# Tuning a minibinder against Mediator subunit 22

The target was Mediator of RNA polymerase II transcription subunit 22.

Target sequence: MSHRDTLLKSYSKRLKDDIKSILDNYVEIVKAAKVEEETQVARLTQAVEDGYEIDVRASNIVRAGESLMKLIADMKEFLILNDFPAVNTSLQKRVQHLKTIEDETKKKLNELKEVVNNDLILLEEEFYLSKYKV

Starting binder: GVAEINRLLGDFFRALDKSMRTDSPDDDQALLAAGQRLKREVDADDSGLPYTQEVRELLGFIVPIMERIF

Folding the sequences together gives this model.
Amino acid sequence: MSHRDTLLKSYSKRLKDDIKSILDNYVEIVKAAKVEEETQVARLTQAVEDGYEIDVRASNIVRAGESLMKLIADMKEFLILNDFPAVNTSLQKRVQHLKTIEDETKKKLNELKEVVNNDLILLEEEFYLSKYKV
Amino acid sequence: GVAEINRLLGDFFRALDKSMRTDSPDDDQALLAAGQRLKREVDADDSGLPYTQEVRELLGFIVPIMERIF
């Protein structure tokens, strides 16, 4: 196995670890959402507790997304270092693809951060309004 | 619908666990294929549920990266 193949295999392992972290935390978010639909009174109290757990789980997912961005940056650096000073058309296309992935991933990660923050704010507001009404 | 999304999500989990355990190119391709099937079903979903929208956004990160690496 060449040095390049060993490095690509390392990148593949890092990707799978990040995907696994995202999915594990996603499963717990889905479980929390499902329990909220069973009773109205339990739903409001559980919504605050589930909102906190969902925020923690979403933060872990964002952290895994940041790990994916670091992985992409490392792959770009690898291509630059290994092909410096020479660059050919095939390698330029690969670098461009990685730049596109990096930009798309950063954009989607920022969108995800905003959705999570807005959901948490709405859940906290609903809890406080409901708790103080007698 | 949501039942099909849940089934495909389970398939994706199983393909991921196998790919991590075996670390083989065939299992990597099976993982990519499972992710692509799930993405197609979620992208076609018009229920508007927050659950399916979150899955859609997550796959928007994951599948393009897998297509480039695998």

All structures here were computed, so every effect on binding is a prediction rather than a measurement.

## 1. Position 66

The binder change M to W at position 66 was predicted to reduce affinity. M66, on helix 3, had rested against target I19, and the mutant could not be placed reliably. The indole may have been too bulky. The starting sequence remained the working design.

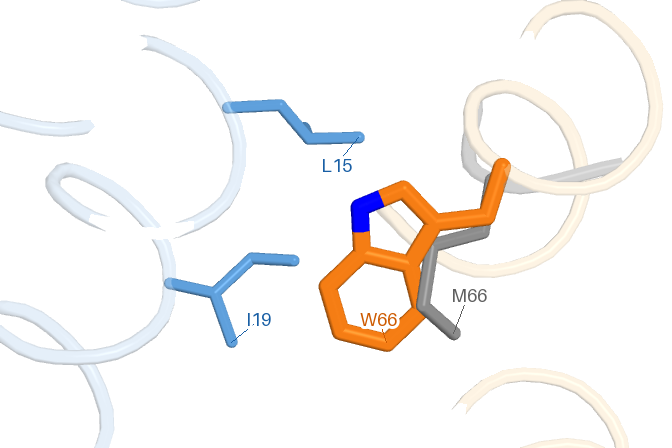
M to W at position 66 near target L15 and I19, with the old side chain gray, the new one orange and target residues blue. The close-ups each come from a single predicted structure, whose polar contacts are dashed; the text counts only contacts that most of the models share.

## 2. Positions 16 and 60

Two changes were made, L to F at position 16 and G to Y at position 60, and predicted binding declined. Binder L16, on helix 1, had nestled among target K16, I19 and K20, while G60 on helix 3 grazed target K108. No dependable pose emerged, and either enlargement could have been responsible.

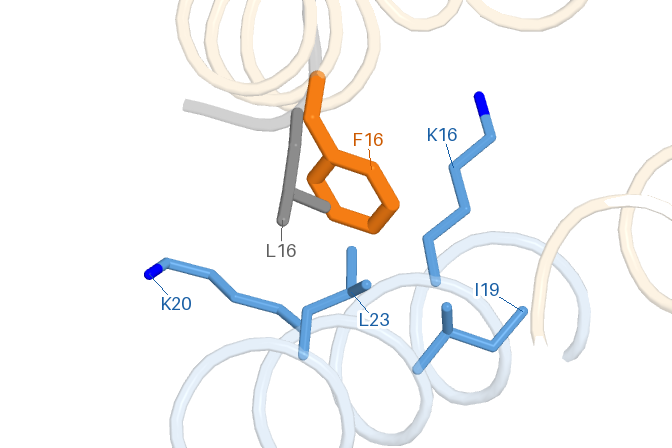
L to F at position 16 among target K16, I19, K20 and L23.

## 3. Position 51

Changing Y to L at position 51 was neutral for modelled affinity. On helix 3, leucine kept tyrosine's contact with target Y26 but lost V30, and binder V55 parted from Y26. The aromatic ring appeared dispensable.

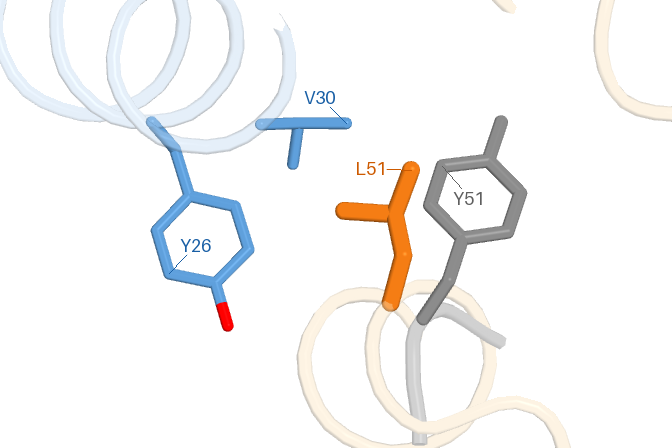
Y to L at position 51 beside target Y26 and V30.

## 4. Position 62

With I to W at position 62, the predicted hold was about as firm as the working design's. Tryptophan retained this helix 3 site's contact with target I19 and hydrogen-bonded to the backbone of target L15. The binder shifted, gaining a salt bridge but losing a hydrogen bond elsewhere, so the effects may have cancelled.

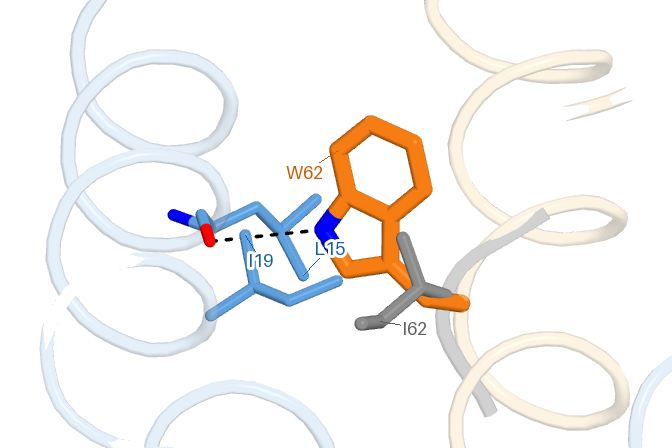
I to W at position 62 beside target L15 and I19.

## 5. Position 69

With I to Y at position 69, the mutant ranked below the working design in predicted binding. I69, late in helix 3, had touched target L15 and M75. This greasy patch may tolerate a hydroxyl poorly, though no trustworthy pose was available to check.

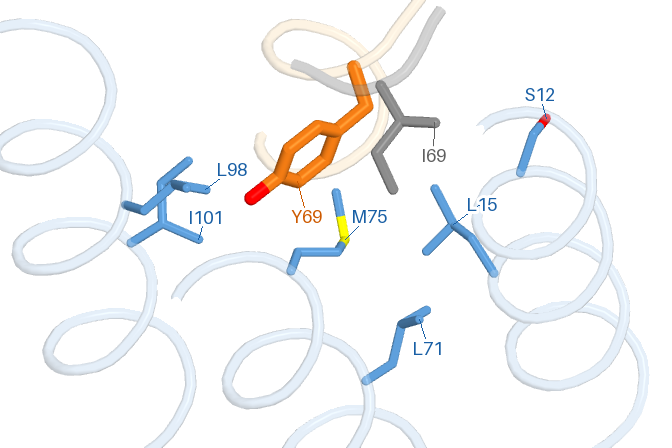
I to Y at position 69 near target S12, L15 and M75.

## 6. Position 16

For L to K at position 16, the prediction was a loss of affinity, with the binder's placement uncertain. Leucine had lain against target I19, K16 and K20. A lysine there would probably bury a positive charge beside two others.

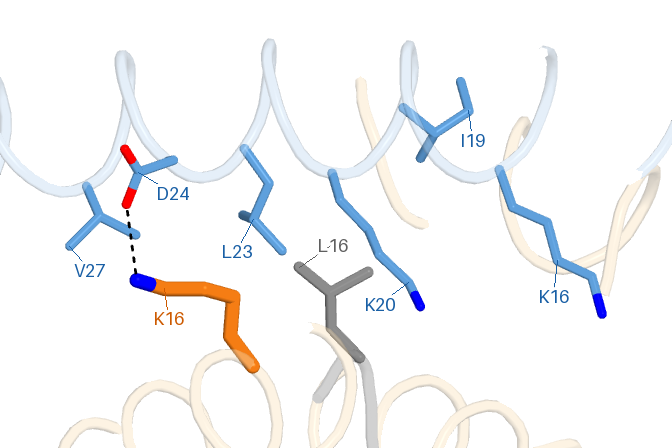
L to K at position 16 near target K16, I19 and K20.

## 7. Positions 17 and 28

Together, D to F at position 17 and D to Y at position 28 were computed to lower affinity. The aspartates, on helices 1 and 2, had formed salt bridges with target K20 and K16, respectively. The mutant lacked a convincing pose. Lost charge pairing was a plausible cause, though neither change was tested alone.

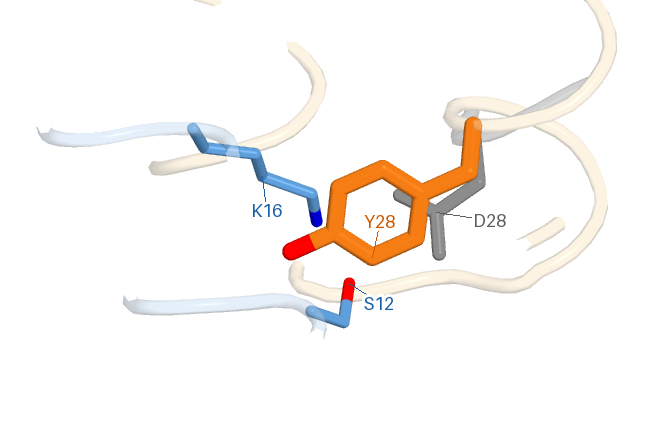
D to Y at position 28 near target S12 and K16.

## 8. Position 13

The binder was changed from F to R at position 13, and predicted binding improved greatly. On helix 1, phenylalanine had contacted target L23 and V27. Arginine still reached V27 and added a salt bridge to target D24, suggesting that its hydrocarbon stem and charged tip suited the edge of this nonpolar patch. This mutant became the working design.

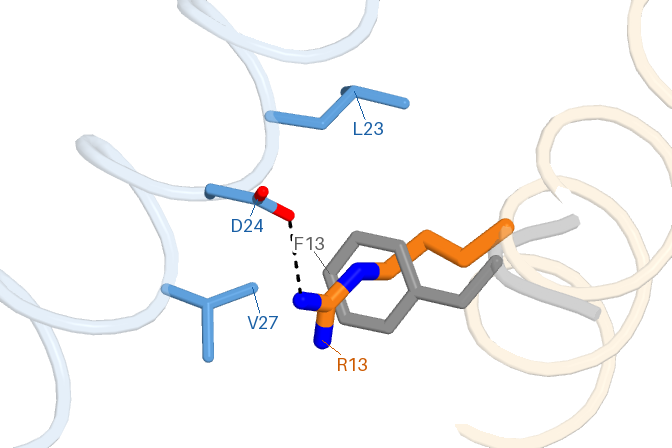
F to R at position 13 beside target L23, D24 and V27.

## 9. Positions 58 and 68

Combining L to A at position 58 with R to I at position 68 left predicted affinity about level. Both sat on helix 3. Alanine gave up most of leucine's packing against target I22 and Y26, while residue 68 traded target H97 and I101 for M75 and V87. The binder also moved, obscuring each change's contribution.

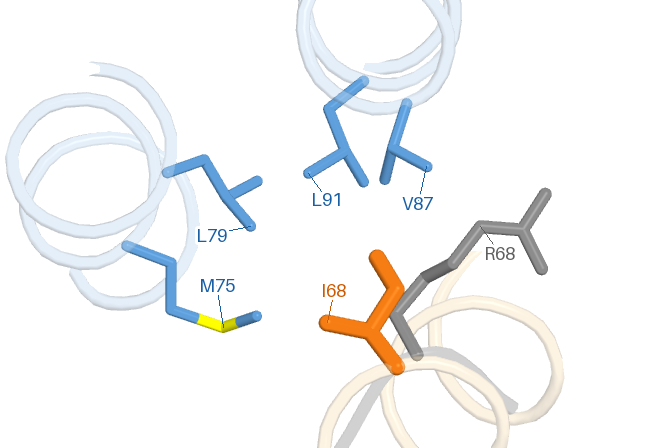
R to I at position 68 near target M75 and V87.

## 10. Position 69

Judged against the working design, I to V at position 69 gave a modelled grip neither firmer nor looser. Valine preserved the contacts with target L15 and M75 and added S12, so a smaller nonpolar residue seemed sufficient.

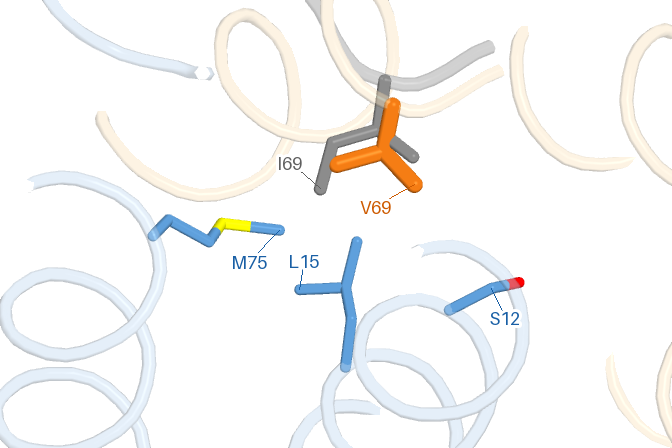
I to V at position 69 beside target S12, L15 and M75.

## 11. Position 58

With L to Y at position 58, the mutant was predicted to rank alongside the working design. Tyrosine kept target I22 and exchanged Y26 for I61, G65 and L98. In the shifted pose, binder Y51 lost its packing against target Y26 and V30, perhaps offsetting the gains.

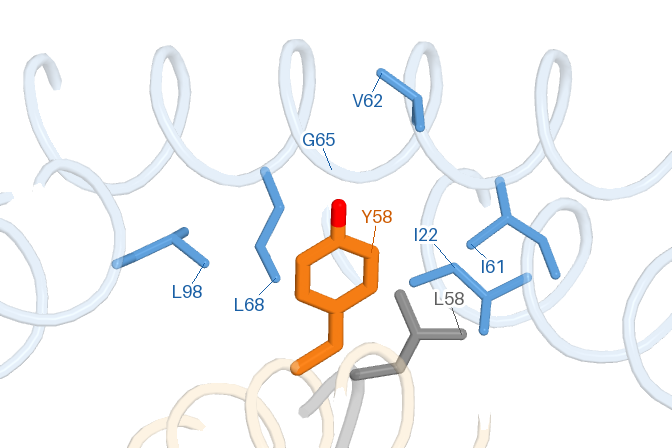
L to Y at position 58 among target I22, I61, G65 and L98.

## 12. Positions 51 and 55

For Y to E at position 51 with V to L at position 55, the prediction was a gain of affinity. Glutamate kept a backbone hydrogen bond with target Y26 but shed tyrosine's packing against Y26 and V30. One helical turn away, leucine touched Y26 as valine had, possibly more snugly. The contacts did not clearly explain the gain, and both changes entered the working design.

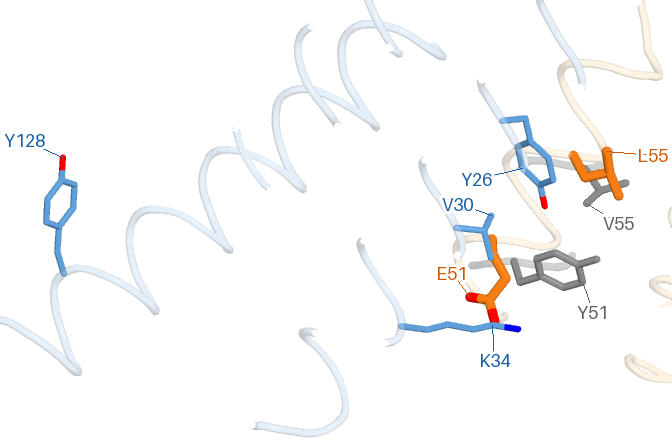
Y to E at position 51 and V to L at position 55 near target Y26 and V30.

## 13. Position 69

The change I to F at position 69 was computed to be affinity-neutral. Phenylalanine retained target L15 and M75 and added Y11 and S12, while binder R68 lost its hydrogen bond to target H97. Since a ring fitted, tyrosine's earlier trouble may have come from its hydroxyl, although the working design had since changed.

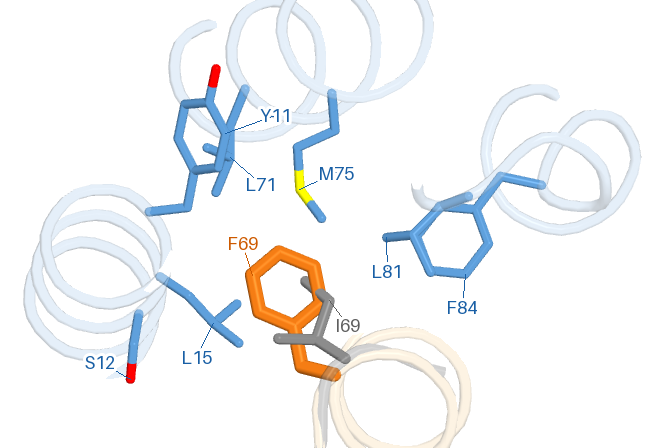
I to F at position 69 among target Y11, S12, L15 and M75.

## 14. Positions 55 and 65

The binder received L to V at position 55 and I to Y at position 65, and predicted binding fell sharply. Residue 55 still touched target Y26. On helix 3, Y65 kept target L15 and I72 and added L68, F84, V87 and L91, so more contacts did not mean a better design. A buried hydroxyl, the shorter residue 55, or both may have been costly.

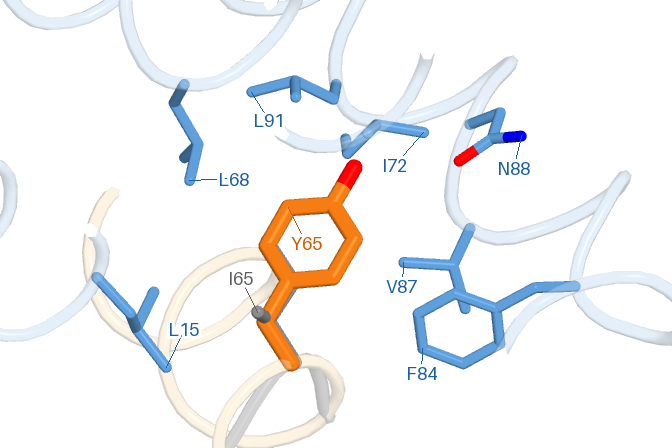
I to Y at position 65 among target L15, L68, I72, F84, V87 and L91.

## 15. Position 12

Changing F to V at position 12 had little effect on modelled affinity. On helix 1, phenylalanine had leaned on target L23, which valine scarcely reached. That contact apparently contributed little.

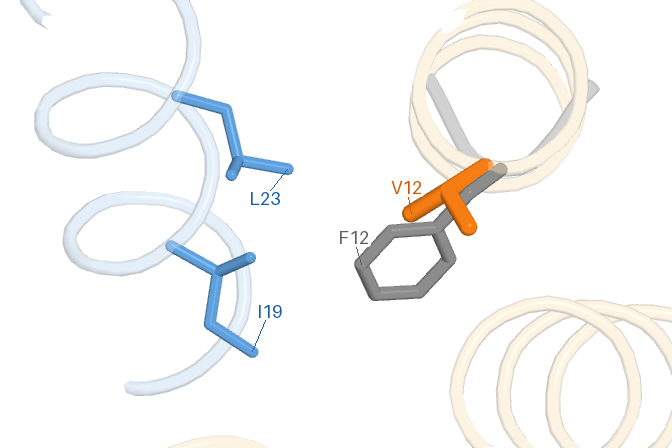
F to V at position 12 near target I19 and L23.

## 16. Position 58

Retried in the newer working design, L to Y at position 58 left the predicted hold about as firm. Tyrosine kept target I22 and Y26 and swapped L112 for I61 and R94. The site again seemed tolerant of a larger residue without rewarding it.

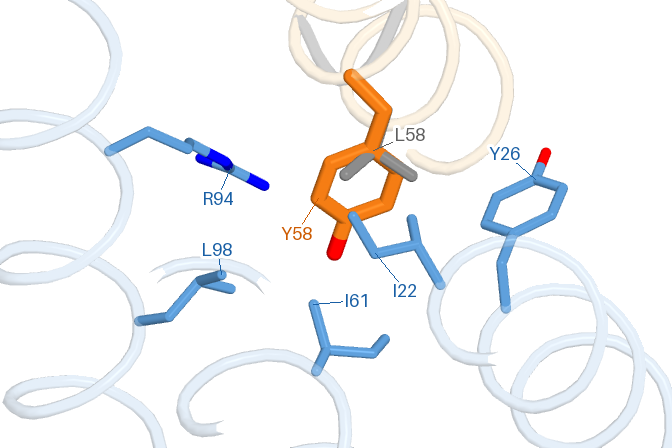
L to Y at position 58 among target I22, Y26, I61 and R94.

## 17. Positions 12 and 16

With F to R at position 12 and L to G at position 16, the mutant ranked far below the working design in predicted binding. F12 had met target L23, and L16 target K16, I19 and K20, but the mutant had no reliable placement. Glycine removes a side chain and can destabilize a helix, while arginine may have brought charge onto a nonpolar surface. Their effects could not be separated.

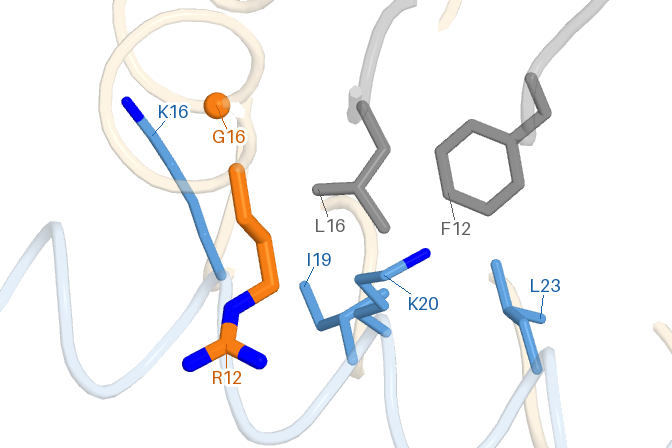
F to R at position 12 and L to G at position 16 near target K16, I19, K20 and L23.

## 18. Position 62

For I to W at position 62, the prediction this time was a loss of affinity. Isoleucine had touched target I19 and I22, whereas tryptophan kept I19 and again bonded to the L15 backbone. The binder shifted, breaking its D23 salt bridge to target K16 and its E51 hydrogen bond to target Y26. The cost of this bulk seemed to depend on the surrounding sequence.

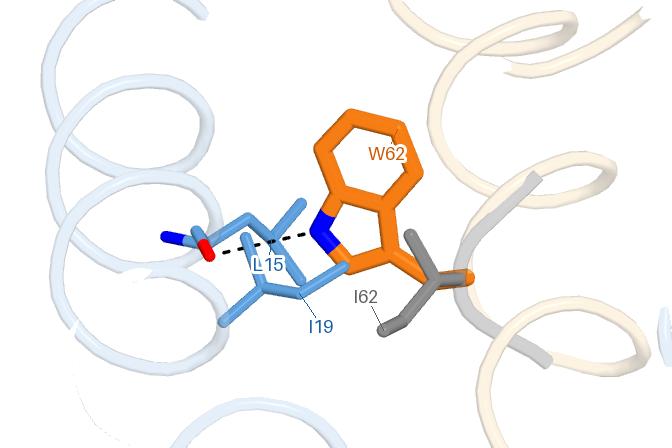
I to W at position 62 near target L15 and I19.

## 19. Position 68

The change R to A at position 68 was predicted to enhance affinity. Arginine had hydrogen-bonded to target H97 and lain against H97 and I101, which alanine only brushed. Binder I65 gained contact with target L68, and binder E57 with target E111, so trimming the side chain may have let helix 3 settle. The change was kept.

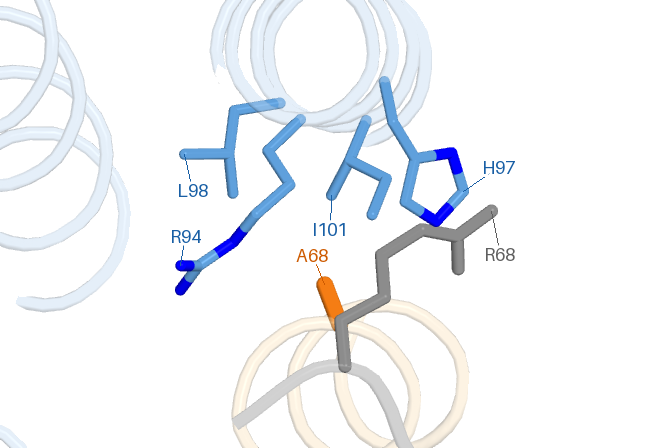
R to A at position 68 near target H97, L98 and I101.

## What the predictions favored

The best design carried R13, E51, L55 and A68, and ranked far above the start in predicted binding, with a confidently modelled interface.

Final binder: GVAEINRLLGDFRRALDKSMRTDSPDDDQALLAAGQRLKREVDADDSGLPETQELRELLGFIVPIMEAIF

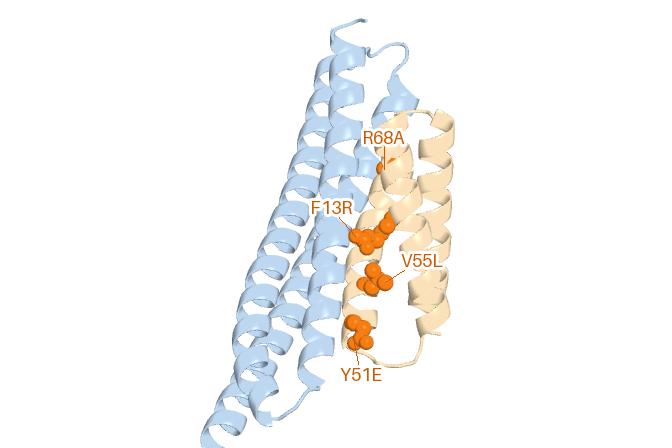
The final complex, with the target pale blue, the binder pale orange and side chains that differ from the start as orange spheres.

The predictions favored a nonpolar core bordered by complementary charges. Binder L16, I62 and M66 gathered around target I19, while I65 met target L68 and I72, and I69 met target L15 and M75. At the border, arginine at position 13 paired with target D24, and aspartates at 17, 23 and 28 paired with target K20 or K16. Helix 3 did best with E51 and L55 together near target Y26, and with a small residue at 68. Positions 12 and 58 tolerated different sizes, and 69 accepted valine or phenylalanine.

The models argued against lysine at 16, tyrosine at 69 and tryptophan at 66, while tryptophan at 62 was neutral at best. Paired changes suggested, less directly, avoiding glycine or phenylalanine at 16, tyrosine at 65, and removal of the aspartates facing the target's lysines.